Shaping a nanobody against a surface-adhesin protein E-like domain

The surface this nanobody covered was a stretch of largely hydrophobic beta strands, bordered by loops carrying aromatic, polar and charged side chains. It belonged to a surface-adhesin protein E-like domain-containing protein from Burkholderiaceae. Binding was never measured, and all structures and outcomes here were computed predictions.

Target sequence: MMKTRLKLLITCLFTLSSSFAFGAWDELGSNEFITVLIDKSSIKKSGDKVQVLSMLDLKKPGVEPKTKSPVNSIIGLNEYHCGQVQYRPLEVKFMSGKRGTGKVVEDIKTPDSSFEAIASGDWPAGVYNLACRPN

Starting nanobody: EVQLVESGGGLVQPGGSLTLSCAASGFKQRPYLVAWYRQAPGKKRELVAGIILFGIFPYMDSVKGRFTISRDNAKNSVYLQMNSLRAEDTAVYYCATPHNFSNGDDYVWGQGTLVTVSS

Backbone model:
Amino acid sequence: MMKTRLKLLITCLFTLSSSFAFGAWDELGSNEFITVLIDKSSIKKSGDKVQVLSMLDLKKPGVEPKTKSPVNSIIGLNEYHCGQVQYRPLEVKFMSGKRGTGKVVEDIKTPDSSFEAIASGDWPAGVYNLACRPN
Amino acid sequence: EVQLVESGGGLVQPGGSLTLSCAASGFKQRPYLVAWYRQAPGKKRELVAGIILFGIFPYMDSVKGRFTISRDNAKNSVYLQMNSLRAEDTAVYYCATPHNFSNGDDYVWGQGTLVTVSS
Repeated sequence: MMKTRLKLLITCLFTLSSSFAFGAWDELGSNEFITVLIDKSSIKKSGDKVQVLSMLDLKKPGVEPKTKSPVNSIIGLNEYHCGQVQYRPLEVKFMSGKRGTGKVVEDIKTPDSSFEAIASGDWPAGVYNLACRPN
Repeated sequence: EVQLVESGGGLVQPGGSLTLSCAASGFKQRPYLVAWYRQAPGKKRELVAGIILFGIFPYMDSVKGRFTISRDNAKNSVYLQMNSLRAEDTAVYYCATPHNFSNGDDYVWGQGTLVTVSS
């Protein structure tokens, strides 16, 4: 009885863990250079502002200009001002692997960054639409 | 109206250097990505170099070690420094940026600047 329940729990945990660990990123769109992804589970709302993780996944390897290290994806924690249609970066991680894998090449924190307008068709627009959506 | 304008092309001898400029105007926000392409006569347009947020520079094997991309935010401009030029680098050079992220090939293109590498 206990061994059968443990096997079922292990199977469920592996399935759920695998889905959440590697399927946490939802694609929003792409062009020749990048795919934009969102982590919907990271959405944290506070009044008219929301914070959310997004990713730029590079289709060709980039080079971090200071260290010359390869970068294949960029993970950003951004804050959106939903009523004013603006966003700002709070933290940006440059990752050596695609889809946020590998090592952190650089980690840039900008807690005092200014808000910028979000233009229609710009890369943050899809993130804004999901993160700022009423429930 | 959004525009990208290239400048700095010209005639140069093999082994020489040129700096190309891409000036952006009419954008409500600075483009998050600017790329240089080139097109030689009878050939398809090819990616040369790009610059993405925070100065990330995509790898380009054919020009690696010879060309360097950079940005001057105060002048709203992107530059391509071309060193050790070869005859096969002769082409019209274009800068481009994605105009509408949702539509794959919807780019803003400049009119191009001619680079001729000849003795």

Residues were numbered sequentially along each chain, without an antibody numbering scheme. Each candidate added one mutation to the best design so far, called the parent, and was compared with it.

With Pro98→Glu, in the CDR3 loop, the binder was predicted to bind far less tightly. The proline had only grazed the target's Asn31, and the mutant could not be placed reliably on the target. So slight a contact hardly explained the loss, though proline's rigid backbone may have helped shape the loop.

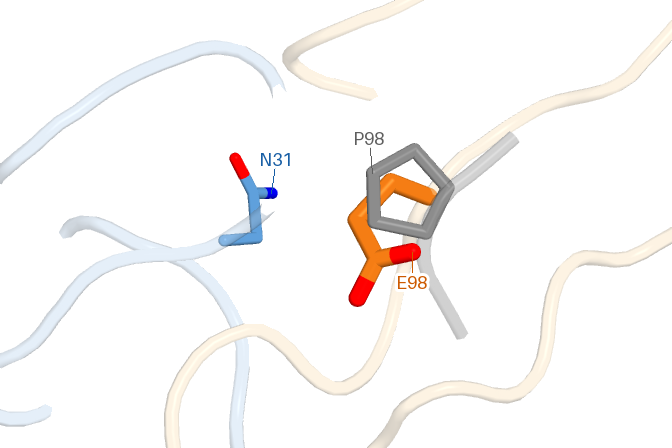
Pro98→Glu beside the target's Asn31, with the old side chain in gray, the new one in orange and target residues in blue. Throughout, dashed lines are the polar contacts of just the one model drawn; the text goes by what most predictions agree on, which may be fewer bonds.

Once Ala35→Glu was introduced in CDR1, modelled binding became much looser. The alanine had rested against the target's Phe33, and no dependable binding arrangement emerged with glutamate. A longer, charged side chain probably suited the space beside that nonpolar ring poorly.

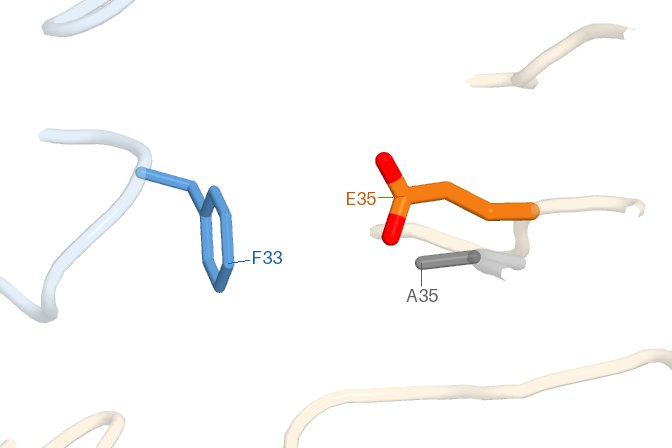
Ala35→Glu next to the target's Phe33.

Under Leu33→Trp, also in CDR1, the predicted interaction was strongly disfavoured. The leucine had likewise lain against the target's Phe33, while the mutant's position was left uncertain. Tryptophan is hydrophobic too, so its bulk was the likelier problem.

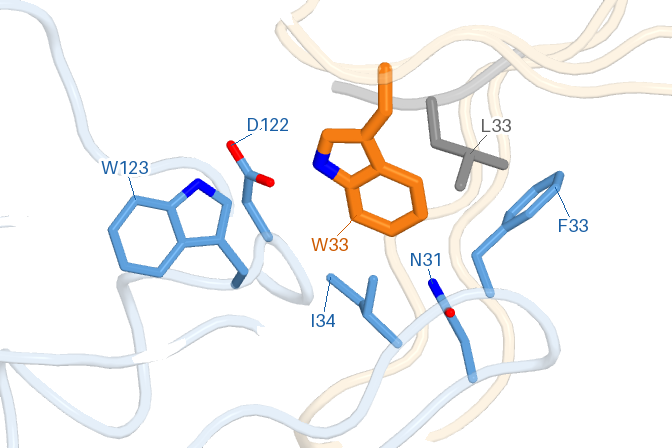
Leu33→Trp with the target's Asn31, Phe33, Ile34 and Trp123.

The CDR1 candidate Tyr32→Ile was computed to bind worse. The tyrosine had hydrogen-bonded to the target's Asn31 and leaned on Ile34 and Trp123. Isoleucine has neither the ring nor the hydroxyl, but there was no trustworthy complex to show what it did instead.

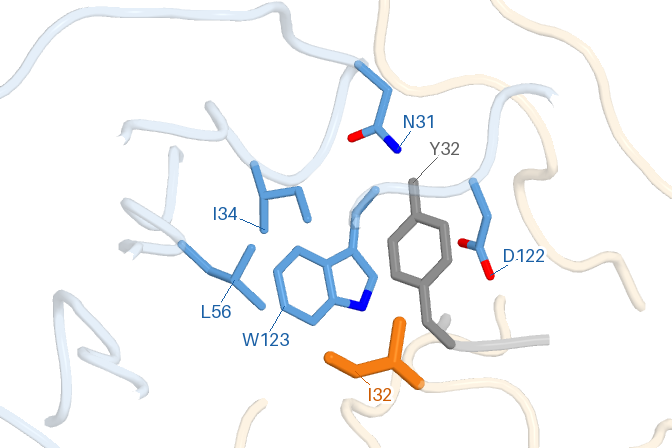
Tyr32→Ile among the target's Asn31, Ile34 and Trp123.

Predicted binding with Phe101→Thr, in CDR3, worsened. The phenylalanine had nestled among the target's Gly29, Ser30, Asn31, Ile34, Val36, Asp122 and Trp123, with a backbone hydrogen bond to Gly121. Threonine merely brushed Gly121, and contacts shifted around CDR2. A small polar side chain seemed a poor match for this partly hydrophobic pocket.

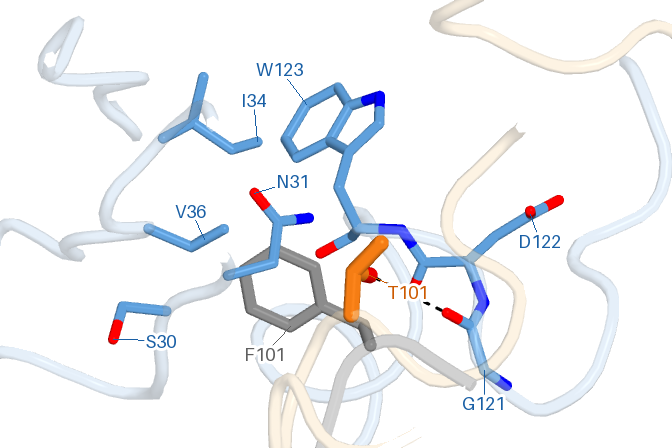
Phe101→Thr with the target's Ile34, Val36, Gly121 and Trp123.

Given Phe101→Tyr, the candidate was expected to fall short of the parent. Tyrosine kept most of the old contacts and added a hydrogen bond to the backbone of the target's Trp123, but no longer touched Ile34. Accommodating the hydroxyl may have cost more than that bond repaid.

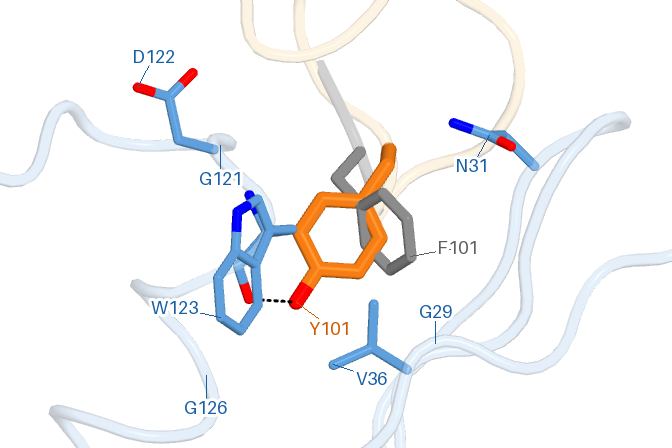
Phe101→Tyr with the target's Gly29, Val36, Gly121 and Trp123.

With Phe54→Tyr, in CDR2, the binder was predicted to bind far more tightly. The ring stayed on the target's Val92 and Phe94 and now reached Ile74. The binder's Ile52, Phe57 and Met60 also gained packing against the target's Leu58, Val63 and Lys60, respectively, although its Gln29 lost a hydrogen bond to Asp122 and its Tyr107 eased off Phe33. The new hydroxyl had no evident bonding partner on the target, so the benefit may have come from a better seating of CDR2. This candidate became the parent.

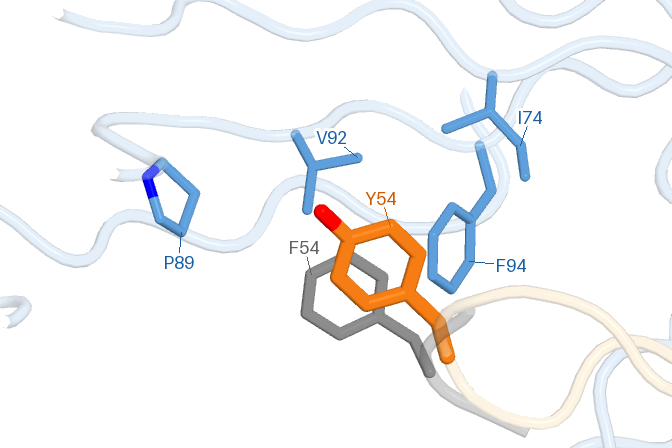
Phe54→Tyr against the target's Ile74, Pro89, Val92 and Phe94.

Once Tyr32→Ser was made in this new parent, modelled binding was much looser. Serine hydrogen-bonded to the target's Asp122 and Trp123, but gave up the bond to Asn31 and the packing on Ile34 and Trp123. The binder's Tyr54 also lost the target's Ile74. New polar contacts apparently could not replace the ring.

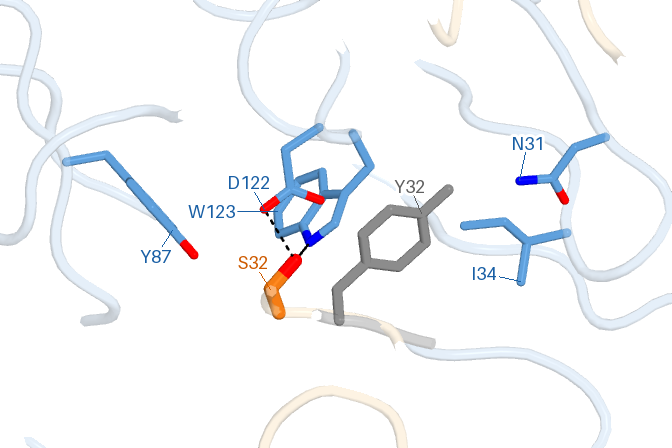
Tyr32→Ser near the target's Asn31, Ile34, Asp122 and Trp123.

Under Tyr107→Asn, in CDR3, the computed interaction was disfavoured. The tyrosine had only skimmed the target's Glu32 and Phe33, and asparagine made no lasting contact. Losing so light a touch did not fully explain the result.

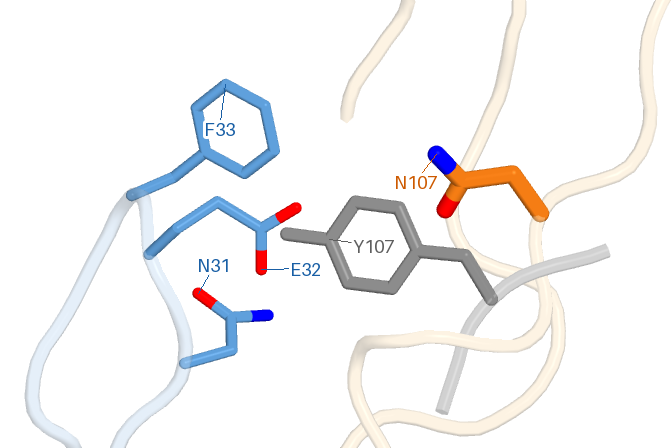
Tyr107→Asn with the target's Asn31, Glu32 and Phe33.

Tyr32→Ile, now tried alongside Tyr54, was predicted to bind far worse than the parent. Isoleucine lay against the target's Leu56 and Trp123, but the Asn31 bond and Ile34 contact disappeared, and the binder's Leu53 and Tyr54 lost packing as well. Hydrophobicity alone seemed insufficient here.

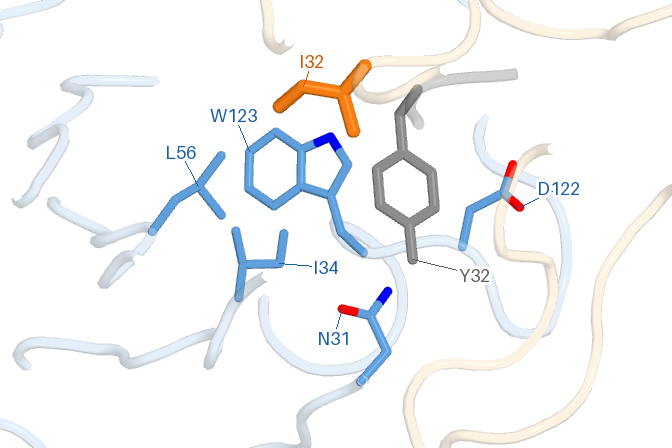
Tyr32→Ile with the target's Asn31, Ile34, Leu56 and Trp123.

Predicted binding with Gly104→Ser, in CDR3, held about level. Neither residue made persistent contact with the target, which probably explained the tolerance. The parent kept its glycine.

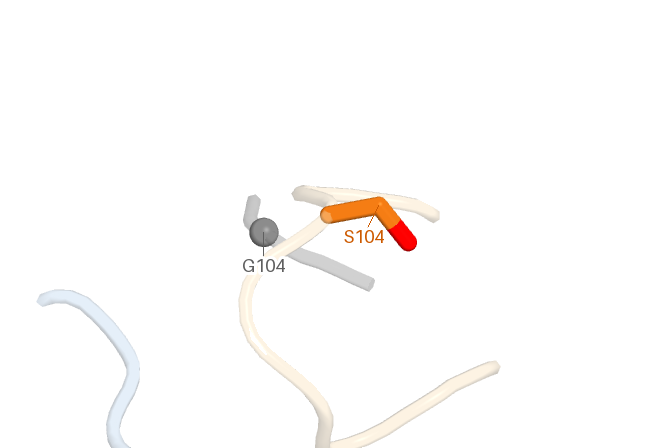
Gly104→Ser, with no target residue near enough to be drawn.

Given Tyr59→Phe, in CDR2, the candidate was expected to bind less well than the parent. Both rings touched the target's Val63. Elsewhere, the binder's Leu53, Tyr54 and Phe57 lost packing on the target's Trp123, Ile74 and Val63, respectively, while its Tyr107 regained Phe33. The hydroxyl may have helped indirectly, by steadying CDR2.

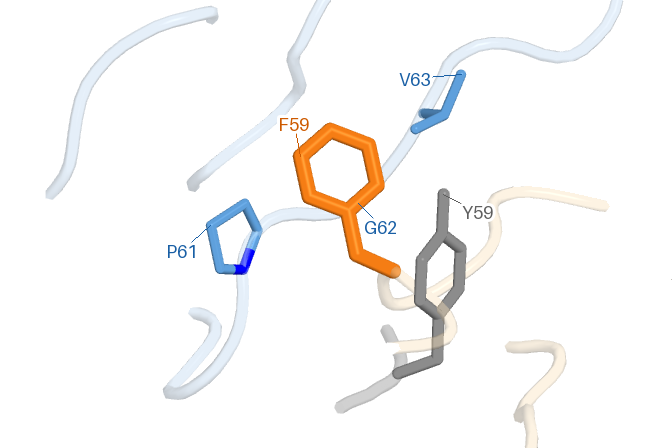
Tyr59→Phe beside the target's Pro61, Gly62 and Val63.

With Tyr32→Met, the binder was modelled as binding less tightly. Methionine preserved the packing on the target's Ile34 and Trp123 but lacked the hydrogen bond to Asn31. The setback was smaller than with serine or isoleucine in the same parent, suggesting that both the packing and the bond mattered.

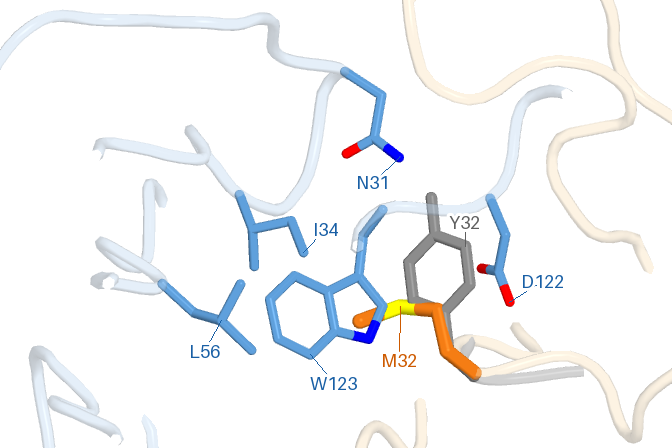
Tyr32→Met among the target's Asn31, Ile34 and Trp123.

Once Phe57→Asn was introduced in CDR2, predicted binding loosened. The backbone hydrogen bond to the target's Val63 survived, but the ring's contacts with Val63 and Pro65 vanished, and the binder's Met60 left the target's Lys60. A small amide probably covered this nonpolar patch poorly.

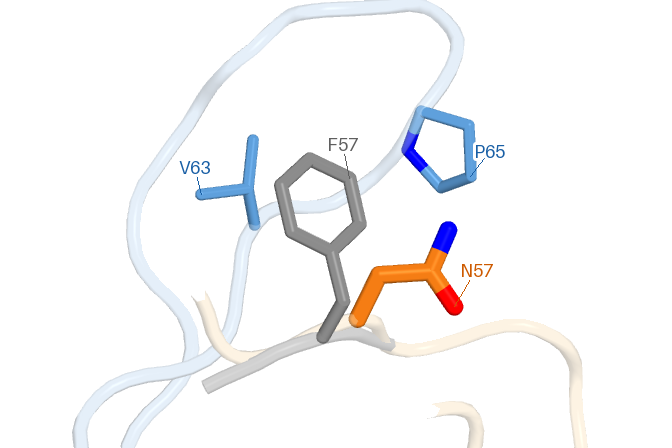
Phe57→Asn next to the target's Val63 and Pro65.

The Phe101→Val candidate was computed to bind better. Valine gave up the target's Gly29 and Asn31 but still sat against Ser30, Ile34, Val36 and Trp123. Its backbone kept the hydrogen bond to Gly121 and gained one to Ser30. Nearby, the binder's Pro98 now bonded through its backbone to the target's Asn31 and touched Phe33. A compact hydrophobic residue may have let CDR3 settle closer. Threonine, similar in shape but polar, had not done so, although it was tried in an earlier parent. Valine was kept.

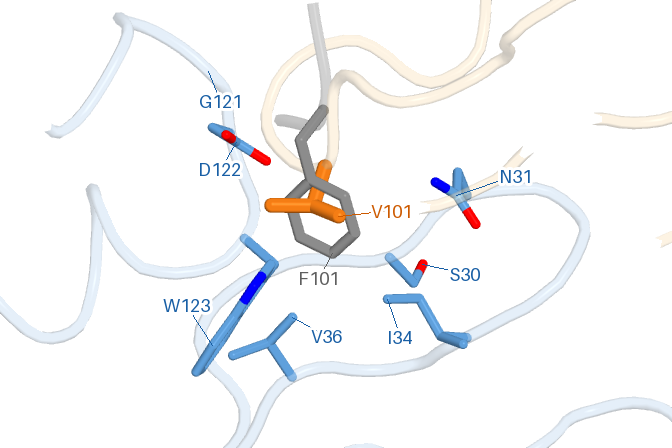
Phe101→Val with the target's Ser30, Ile34, Val36, Gly121 and Trp123.

The best design overall combined Phe54→Tyr and Phe101→Val. It was predicted to bind far better than the starting nanobody, with a confidently modelled interface.

Final sequence: EVQLVESGGGLVQPGGSLTLSCAASGFKQRPYLVAWYRQAPGKKRELVAGIILYGIFPYMDSVKGRFTISRDNAKNSVYLQMNSLRAEDTAVYYCATPHNVSNGDDYVWGQGTLVTVSS

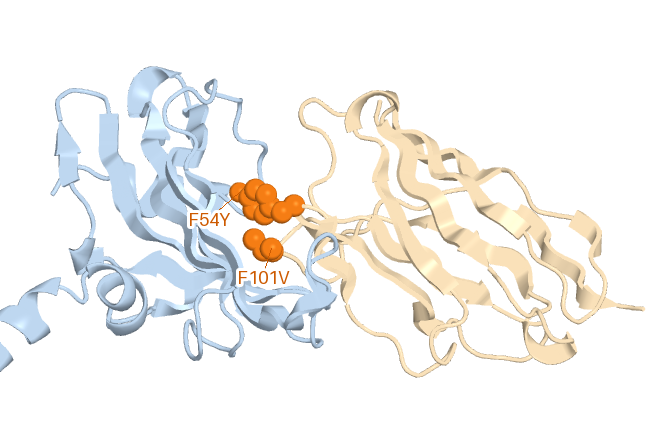
The final complex, with the target in pale blue, the binder in pale orange and the side chains of Tyr54 and Val101 as orange spheres.

The predictions favoured a binder that fitted this target's hydrophobic patches closely and hydrogen-bonded to its exposed backbone. In CDR2, that meant tyrosine at 54 over the target's Ile74, Val92 and Phe94, a nonpolar ring at 57 against Val63 and Pro65, and a tyrosine retained at 59. Binder position 101 did best with compact, nonpolar valine, and position 32 with tyrosine, which offered both packing and a bond to the target's Asn31. Around the target's Phe33, the predictions favoured keeping the binder's Leu33, Ala35, Pro98 and Tyr107. They argued against glutamate at 35 or 98, extra bulk at 33, and small polar replacements for the aromatic residues at the interface.